Computed mutants of a nanobody against thermostable hemolysin from Xanthomonadales

The target is a thermostable hemolysin from Xanthomonadales; the sequence used may be a single domain of it. The binder is a nanobody (VHH) of 112 residues. Both chains are numbered sequentially along the sequences shown, so antibody numbering schemes do not apply.

Target sequence: MDGDGFGFHENCAVMARRPADAPMLLEIAAGHPRRAEVEGFIAERYREAYNAQVTEFMPTLFAMLSPLGDVISAAGLRRGGEGPLFVEHYLDAPAEVVLEQYFGPPVRRDRIAEIGHLSGLGHGTGRRLFPLLACWLQDHDIDWALFAATGALRQMFERMDVRPRSLAPARKERLGLAARAWGSYYDTDPWVVGGPLRLGKPLLERAP
Starting nanobody: EVQLVESGGGLVQAGGSLRLSCVASGITISDYNLAWYRQPPGNERDWVATIWKGKTFYADSVKGRFTVSRDNAKNTLYLQMNSLEPEDTATYYCWDYDTNIWGQGTLVTVSS

A model of the two together, with the target as the first chain:
Amino acid sequence: MDGDGFGFHENCAVMARRPADAPMLLEIAAGHPRRAEVEGFIAERYREAYNAQVTEFMPTLFAMLSPLGDVISAAGLRRGGEGPLFVEHYLDAPAEVVLEQYFGPPVRRDRIAEIGHLSGLGHGTGRRLFPLLACWLQDHDIDWALFAATGALRQMFERMDVRPRSLAPARKERLGLAARAWGSYYDTDPWVVGGPLRLGKPLLERAP
Amino acid sequence: EVQLVESGGGLVQAGGSLRLSCVASGITISDYNLAWYRQPPGNERDWVATIWKGKTFYADSVKGRFTVSRDNAKNTLYLQMNSLEPEDTATYYCWDYDTNIWGQGTLVTVSS
């Protein structure tokens, strides 16, 4: 019960006061001037990694920018209260039901966000991206996060001592013919992971 | 145009029963995923029950007392509510997962 979720040590106030040359998280709505650039970054990363064809994008995108303004990482966001979630293809129940089954308290669907389009996570970049995303979610009345996580991403969370619950395997058979667009993505052993946001909490010590 | 219209609310004594209806237009209810929510006076909307990909799911507070069903010929979703308690007092809403359309609600008042 305690410990499962997206627990990050730093709180949003500390992160907001970081030096001006630190990476920045830029919110990219559909009409944003840089929207096409961020979409292109996501599509190219998925093509390079998986030979995947990403042609539909979530309503909100995020770009993490280098100090020089280059896109180095990206993510997308879809709110549960606004319609179906993509990861629900892999589930046997709606997201709010699955989360309640695993965590206990009732879960409001309008407080769930699905994260997707995760790209540019290598070389430590993911460790910087996820705390920033968590802060944005908290500031926008989101209590729960869900997404499909590759084996590599799950290992990264383990090394960070962040323990979202593994809810279901992301099996390509759940997509039928649409799975063809994902190339080799499913070879990464993806799982739907999820949990509550736990900002400002101490990270757990590594188990022996 | 998608519309959902709830009906069947009213005043009922504790221990009583009511059946709520949600009539859909603009969608075929057998092809869609739907939920019942309720909003107690002065509180936020709470999930009650869902029919989703042919399966039904219930909040712990209503399990064993409430049953979701549908009548495809009438394009109607039902919520059968038995053994009603005062904490079941709320405005009940039907919601469509796929279109994100809400009904306007029907008030249920359970008196002690």
């Amino acid at each position: 019960m305690d410990g499962d979720g997206f627990g990050f040590h730093e709180n949003c106030a500390v992160m907001a006061r970081r030096p001006a040359d630190a990476p920045m998280l830029l919110e990219i709505a559909a009409g944003h001037p840089r929207r096409a650039e961020v979409e292109g970054f996501i599509a190219e990363r998925y093509r390079e990694a998986y030979n995947a064809q990403v042609t539909e994008f979530m309503p909100t995108l995020f770009a993490m920018l280098s100090p020089l303004g280059d896109v180095i990482s990206a993510a997308g966001l879809r709110r549960g209260g606004e319609g179906p979630l993509f990861v629900e293809h892999y589930l046997d129940a709606p997201a709010e039901v699955v989360l309640e089954q695993y965590f206990g308290p009732p879960v409001r669907r309008d407080r769930i966000a699905e994260i997707g389009h995760l790209s540019g996570l290598g070389h430590g970049t993911g460790r910087r991206l996820f705390p920033l995303l968590a802060c944005w979610l908290q500031d926008h009345d989101i209590d729960w996060a869900l997404f499909a996580a590759t084996g590599a991403l799950r290992q990264m969370f383990e090394r960070m001592d962040v323990r979202p619950r593994s809810l279901a395997p992301a099996r390509k058979e759940r997509l039928g013919l649409a799975a063809r667009a994902w190339g080799s993505y499913y070879d990464t052993d993806p799982w739907v992971v999820g949990g509550p946001l736990r900002l400002g909490k101490p990270l757990l010590e590594r188990a022996p | 145009e998608v519309q959902l219209v709830e009906s069947g609310g009213g005043l009922v004594q504790a221990g009583g029963s009511l059946r709520l209806s949600c009539v859909a237009s603009g969608i075929t209810i057998s092809d869609y995923n739907l939920a019942w929510y309720r909003q107690p006076p002065g509180n936020e909307r709470d999930w009650v029950a869902t029919i989703w990909k042919g399966k039904t799911f219930y909040a712990d507070s209503v399990k064993g007392r409430f049953t979701v069903s549908r009548d495809n010929a009438k394009n109607t979703l039902y919520l059968q509510m038995n053994s009603l308690e005062p904490e079941d007092t709320a405005t009940y809403y039907c919601w469509d997962y796929d279109t994100n359309i809400w009904g306007q609600g029907t008030l249920v008042t359970v008196s002690s």

Every structure and every change in binding described here is computed, not measured. Whether any of these nanobodies binds in reality is unknown.

The site on the target combines helices and loops. A nonpolar patch, formed by the target's A93, P94 and V97, lies among acidic residues (E82, E88, E96, E100) and basic ones (R108, R109, R111, R174). In the starting model, the nanobody's CDR2 covers the patch: F57 rests against A93, P94 and V97, while W52 spans E88, D92, A93 and P94. Next to them, the K53 side chain hydrogen-bonds to the backbone of E88. From CDR3, Y97 contacts P94, E96 and R109 and hydrogen-bonds to E96, W95 lies against R109, and the N100 side chain touches E82 and hydrogen-bonds to the backbone of G81. In the framework, W47 meets V97 and E44 forms salt bridges with R108 and R111. One feature looks awkward: the nanobody's D60 sits near the target's E100, and both are negative.

Each mutant below is compared with the working design, which is the best nanobody so far and at first the starting one.

1. W52M, Y97D and N100D change one CDR2 residue and two CDR3 residues together. The mutant ranks far worse, and the working design stands. W52 covers E88, D92, A93 and P94, Y97 hydrogen-bonds to E96, and N100 reaches E82 and G81; the model places none of the replacements reliably. Two new negative charges facing the target's E82 and E96 probably contribute, but the three mutations cannot be separated.

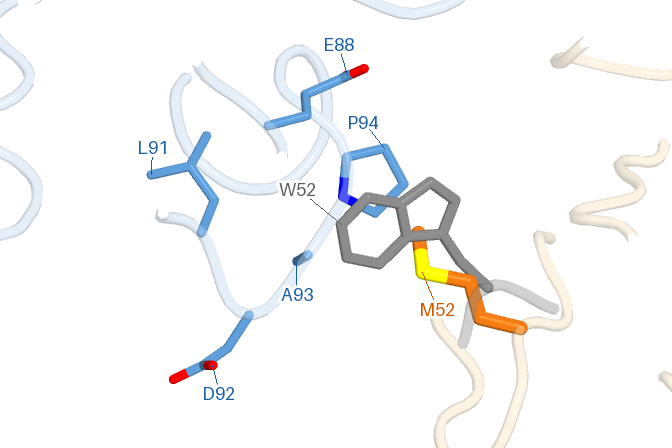
W52M laid onto the earlier design's pose, near the target's E88, D92, A93 and P94, with the old side chain gray, the new one orange and the target's residues blue. These views use one predicted model apiece and draw its polar contacts as dashes; the text follows the consensus of the predictions, so the two can differ.

2. F57Y is a single mutation in CDR2. Predicted binding is reduced, so F57 stays. The phenylalanine sits against the target's A93, P94 and V97, all nonpolar. Tyrosine keeps the ring but adds a polar hydroxyl, which may be poorly suited to that patch; the mutant's pose is too uncertain to show where the hydroxyl goes.

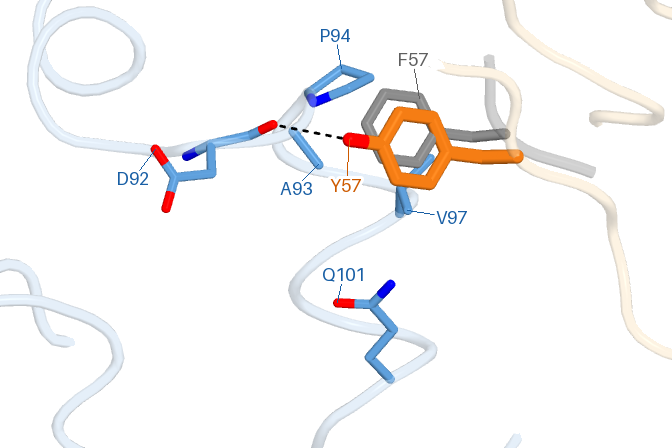
F57Y beside the target's A93, P94 and V97, with D92 and Q101 also drawn.

3. K55S in CDR2 is paired with N100R in CDR3. Predicted affinity falls sharply, and neither mutation is kept. K55 makes only a slight contact with the target's D92, whereas N100 touches E82 and hydrogen-bonds to the backbone of G81. Arginine is much larger than asparagine and may not fit in the same space, although the pair was not split and the new pose is unreliable.

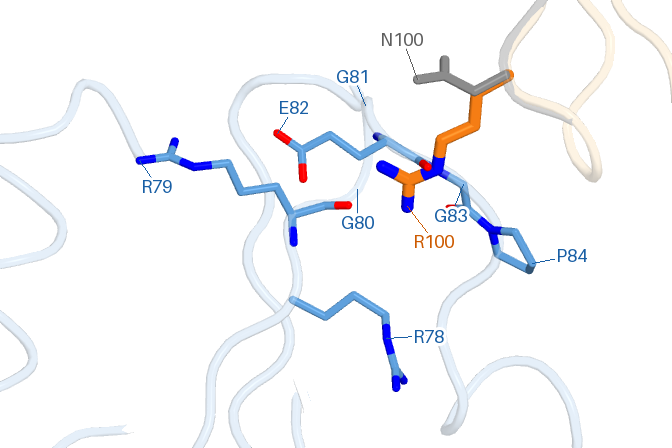
N100R laid onto the earlier design's pose, near the target's G81, E82 and G83.

4. Y97P places proline in the middle of CDR3. It is predicted to be strongly damaging, and the working design is unchanged. Y97 lies against the target's P94, E96 and R109 and hydrogen-bonds to E96. Proline restricts the backbone, which may disturb the loop's shape; no dependable pose is available to check this.

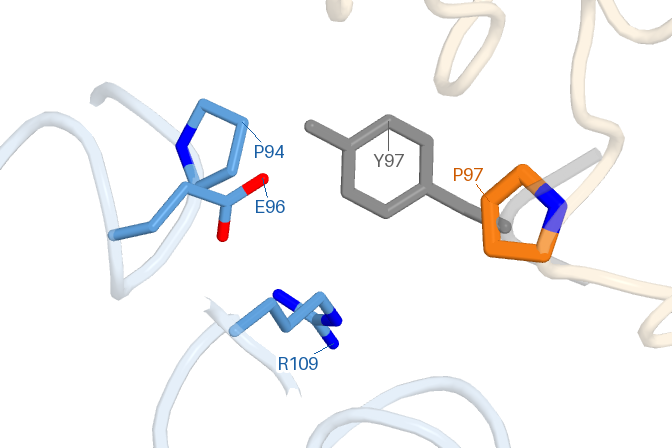
Y97P laid onto the earlier design's pose, with the target's P94, E96 and R109.

5. Y97G removes the side chain at the same CDR3 position. The mutant ranks far worse and is set aside. The tyrosine's contacts with the target's P94, E96 and R109 have no possible substitute, since glycine has no side chain to bury and also makes the loop more flexible. That is a plausible reason for the fall, though the model does not settle on a pose.

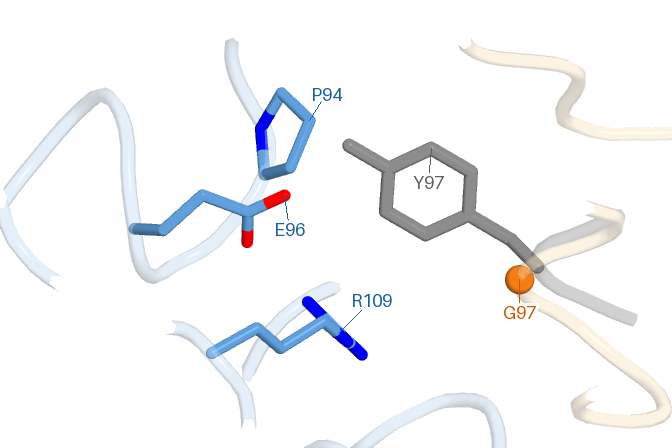
Y97G laid onto the earlier design's pose, with the target's P94, E96 and R109.

6. F57L exchanges the CDR2 phenylalanine for leucine. This is computed to be highly unfavorable, and F57 is retained. Leucine is nonpolar, like the target's A93, P94 and V97 that F57 covers, so greasiness alone seems not to be enough. The loss of the broad, flat ring is the likelier cost, but the leucine's own contacts cannot be read with confidence.

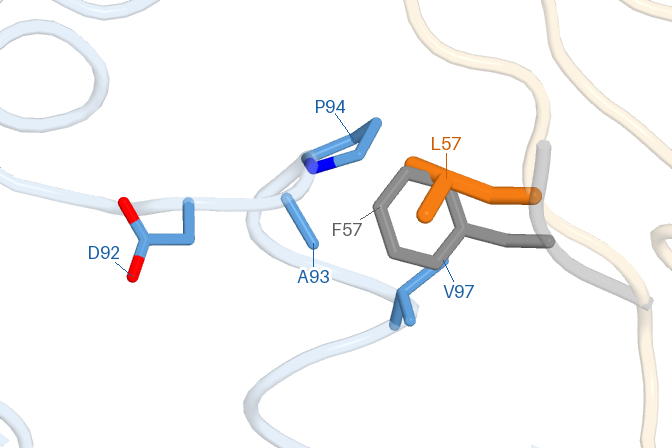
F57L beside the target's A93, P94 and V97, with D92 also drawn.

7. W52I in CDR2 and N100F in CDR3 are made together. Predicted binding is greatly reduced, and the working design does not change. W52 spans the target's E88, D92, A93 and P94, a wider surface than isoleucine is likely to cover. N100F also gives up a polar side chain that hydrogen-bonds to the backbone of G81. Which mutation costs more is unknown, and the pose is not trustworthy.

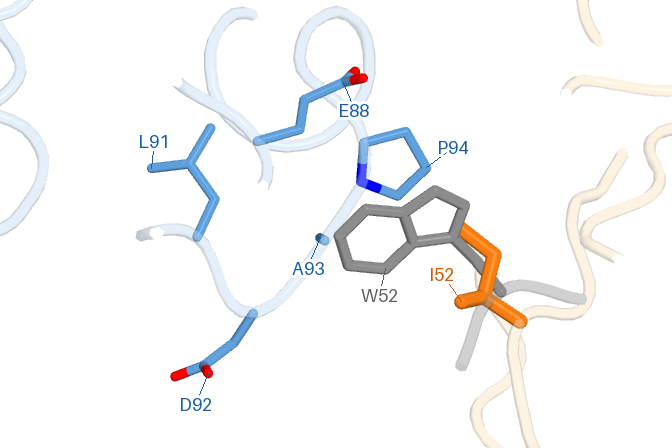
W52I laid onto the earlier design's pose, near the target's E88, D92, A93 and P94.

8. I29V and S30G in CDR1 are combined with T56P in CDR2. The mutant ranks better, and all three mutations enter the working design. None of these residues has a lasting contact with the target before or after. Elsewhere, E44 loses its salt bridge with the target's R111, and K53 comes near R174, another positive charge. Neither shift would be expected to help, so the contacts leave the gain unexplained, and it belongs to the three mutations jointly.

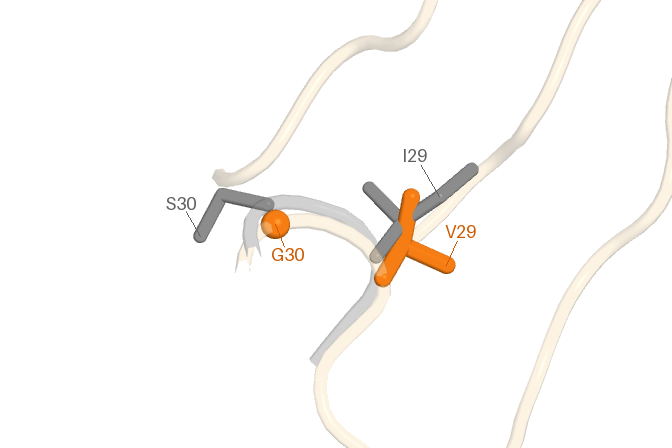
I29V and S30G in the nanobody's CDR1, with no target residue close enough to be drawn.

9. F57W in CDR2 is tried with N100L in CDR3. The pair is predicted to be severely damaging, and neither is carried forward. F57 covers the target's A93, P94 and V97, and N100 now touches E82. Tryptophan is aromatic but bulkier than phenylalanine and may crowd the patch, while leucine loses asparagine's polarity beside a charged residue. The two effects are not isolated, and the model offers no firm placement for either.

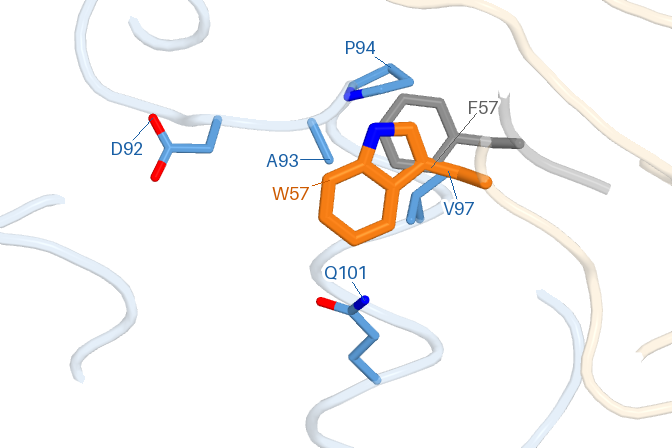
F57W beside the target's A93, P94 and V97, with D92 and Q101 also drawn.

10. D31S replaces a negative CDR1 residue with a small, neutral one. Predicted affinity rises, and S31 joins the working design. Neither aspartate nor serine has a steady contact with the target. As a single mutation it earns the credit itself, but the contacts give no reason for it.

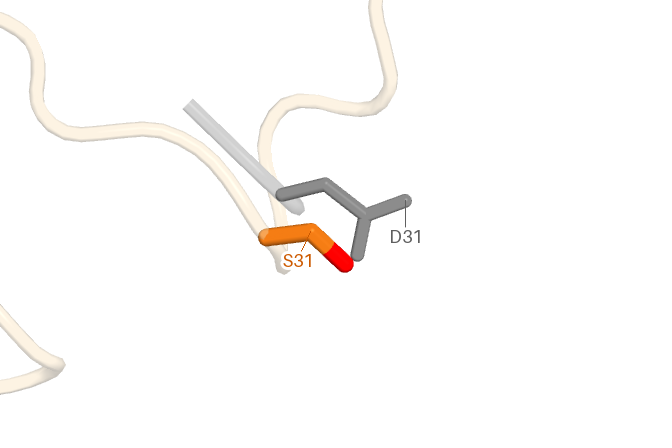
D31S in the nanobody's CDR1, with no target residue close enough to be drawn.

11. Y32H in CDR1 and K53R in CDR2 are made together. The pair is predicted to be advantageous, and both are kept. Position 32 has no lasting contact with the target in either form. At position 53, lysine and arginine alike hydrogen-bond through their side chains to the backbone of the target's E88 and L91, and both lie near the like-charged R174. Arginine evidently preserves lysine's role, but the listed contacts do not show where the improvement comes from.

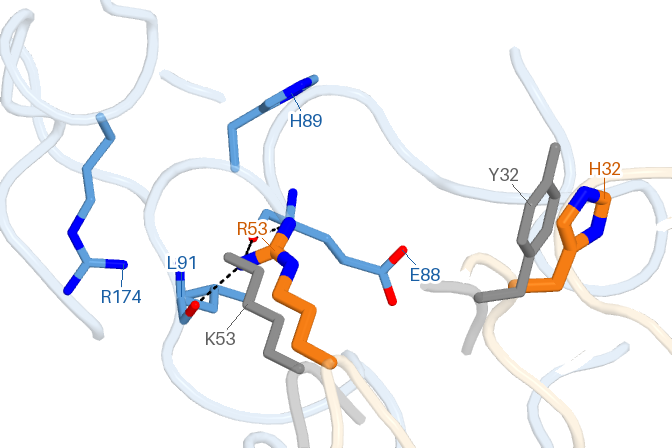
K53R and Y32H, with the target's E88, H89, L91 and R174.

12. N100H tests histidine alone at this CDR3 position. Predicted binding drops steeply, and N100 stays. Here the mutant has a readable pose: histidine still touches the target's E82, adds contact with G83 and hydrogen-bonds to the backbone of E82. On contacts alone it looks at least as good as asparagine, so they do not explain the loss. Its larger ring may strain a tight spot.

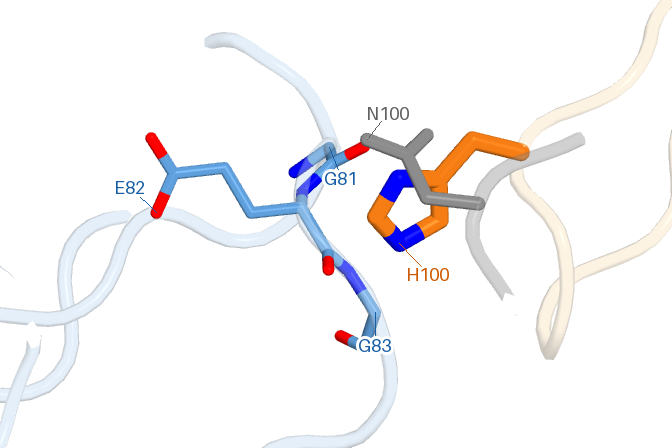
N100H with the target's G81, E82 and G83.

13. W52L in CDR2 is joined by Y97I in CDR3. The mutant ranks far worse, and the working design holds. W52 now covers the target's E88, A93 and P94, while Y97 contacts P94 and R109 and hydrogen-bonds to E96. Leucine lacks the broad aromatic surface of tryptophan, a likely part of the cost. The share due to Y97I cannot be told, and neither new side chain is placed reliably.

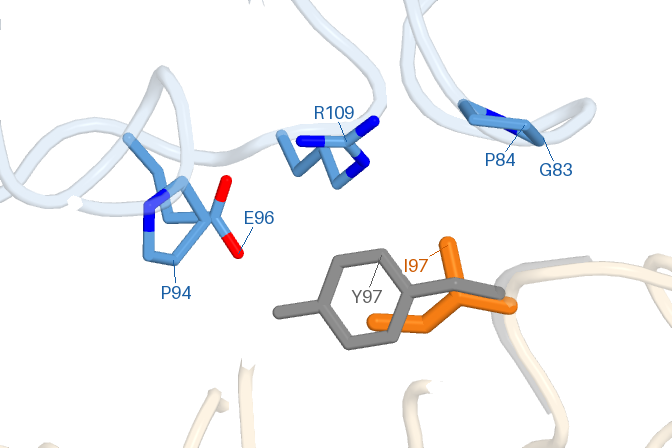
Y97I laid onto the earlier design's pose, with the target's G83, P84, P94, E96 and R109.

14. Y97R puts a long, positive side chain in CDR3. It is computed to be strongly unfavorable and is not kept. The arginine gains salt bridges with the target's E88 and E96, but loses the contact with P94 and lies close to R109, which is also positive. That repulsion may outweigh the new attractions. Elsewhere, W52 regains D92, and E44 comes near D110, which shares its negative charge.

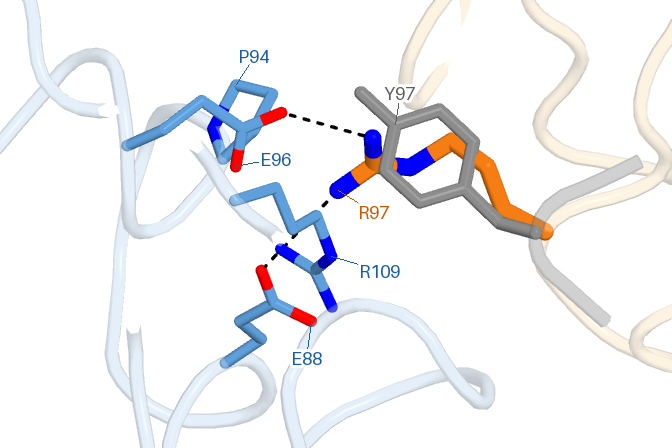
Y97R with the target's E88, P94, E96 and R109.

15. F57M in CDR2 is combined with D98S and N100S in CDR3. Predicted affinity falls sharply, and all three are dropped. Methionine touches the same A93, P94 and V97 of the target as phenylalanine does, S98 keeps the slight contact D98 has with P84, and S100 stays on E82 while gaining hydrogen bonds to the backbone of E82 and G83. The nanobody's Y37 also gains a hydrogen bond to E96, though the R45 backbone loses one to R108. Contacts therefore account poorly for so large a fall; a flexible chain replacing a rigid ring at position 57 is one possible factor.

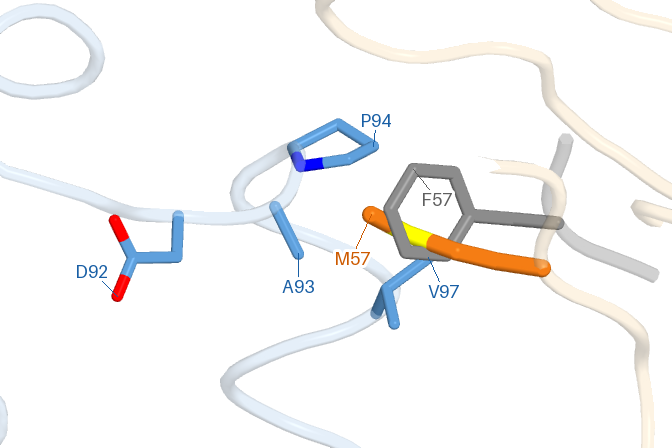
F57M with the target's D92, A93, P94 and V97.

16. Y97A trims the CDR3 tyrosine to a methyl group. Predicted binding is much reduced, and the working design remains as it was. The tyrosine's contacts with the target's P94 and R109 and its hydrogen bond to E96 are beyond alanine's reach. A side chain this small probably leaves the space underfilled, though the model gives no secure pose.

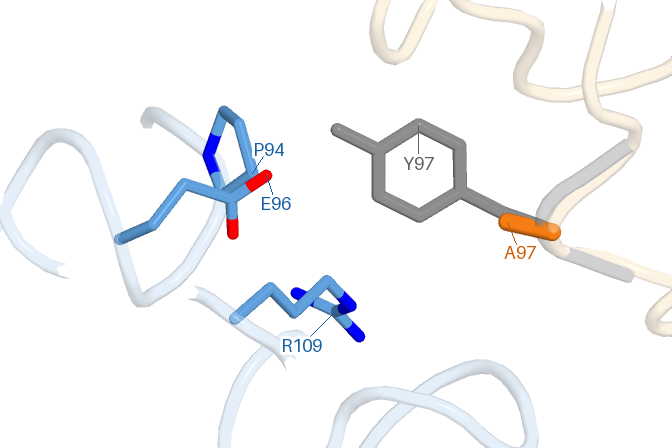
Y97A laid onto the earlier design's pose, with the target's P94, E96 and R109.

17. F57L, Y97R and N100A alter CDR2 and CDR3 at once. The mutant ranks far worse, and nothing from it is carried forward. The working design's F57 covers A93, P94 and V97 of the target, Y97 contacts P94, E96 and R109, and N100 touches E82. Losing the ring at position 57 and placing a positive charge near R109 are both likely costs. The effect of N100A is hidden among them, and the pose is unreliable.

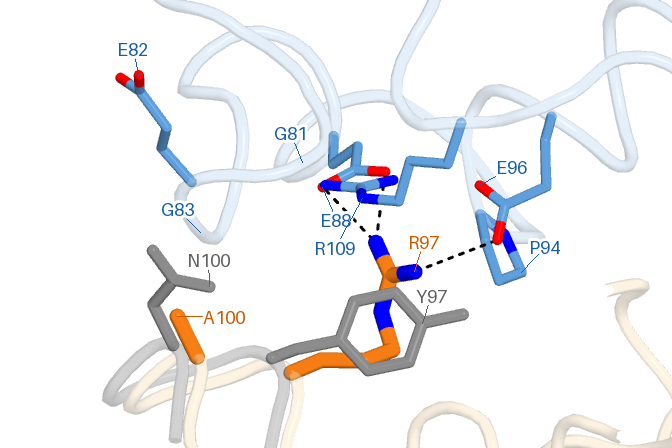
Y97R and N100A with the target's E82, G83, E88, E96 and R109.

18. Y97V puts a compact, nonpolar, branched side chain in CDR3. The mutant ranks better, and V97 enters the working design. Valine gives up the tyrosine's contacts with the target's P94 and R109 and its hydrogen bond to E96, and settles against G83 and P84 instead. A nonpolar side chain suits a glycine and a proline, which may offset the loss. E44 again lies near the like-charged D110, so the gain comes despite that change.

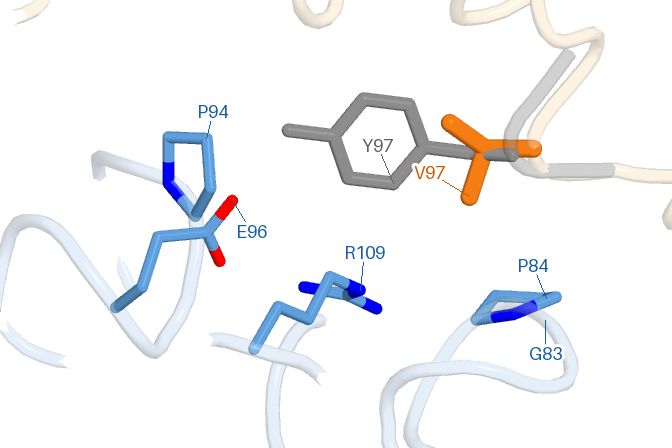
Y97V with the target's G83, P84, P94, E96 and R109.

The last mutant is the best overall. It carries I29V, S30G, D31S, Y32H, K53R, T56P and Y97V, ranks far better than the starting nanobody, and has a confidently modelled interface.

Final nanobody: EVQLVESGGGLVQAGGSLRLSCVASGITVGSHNLAWYRQPPGNERDWVATIWRGKPFYADSVKGRFTVSRDNAKNTLYLQMNSLEPEDTATYYCWDVDTNIWGQGTLVTVSS

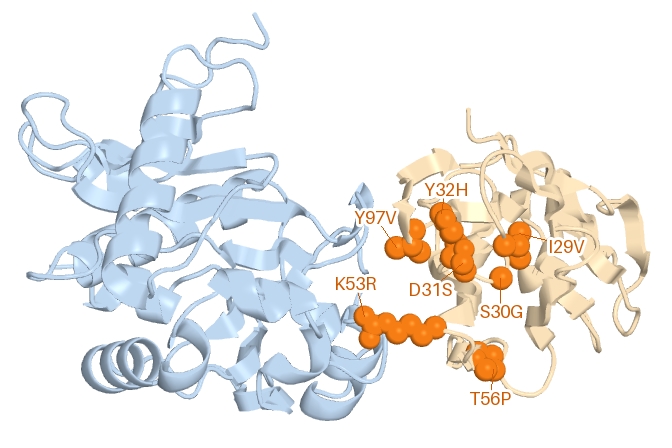
The whole final complex, with the target pale blue, the nanobody pale orange and the side chains that differ from the start shown as orange spheres.

What this target wants, as far as the predictions go, is a flat aromatic side chain on its nonpolar patch. At position 57, facing A93, P94 and V97, they favor phenylalanine: tyrosine and leucine each rank worse alone, and tryptophan and methionine fail in combinations. At position 52, tryptophan over E88, A93 and P94 is the safe choice, although methionine, isoleucine and leucine were tried only alongside other mutations.

At position 100, beside E82, asparagine is favored. Histidine alone is strongly unfavorable despite good contacts, and every other replacement fails in company. Position 97 favors valine against G83 and P84. Glycine, alanine, proline and arginine are all damaging there as single mutations, so neither a minimal side chain nor a positive charge near R109 is advisable. Aspartate and isoleucine remain unresolved because they came with other changes.

At position 53, a long, positive side chain can hydrogen-bond to the backbone of E88, and arginine is at least tolerated. In the framework, E44 and D46 form salt bridges with R108, and W47 meets V97; none of these was varied, so their value is inferred from the model alone. The CDR1 changes and T56P accompany better rankings without touching the target, which is a reminder that contacts do not tell the whole story. Like charges remain close at D60 with E100, E44 with D110, and R53 with R174. New designs should avoid adding more such pairs, and should not count a new hydrogen bond or salt bridge as a gain in itself.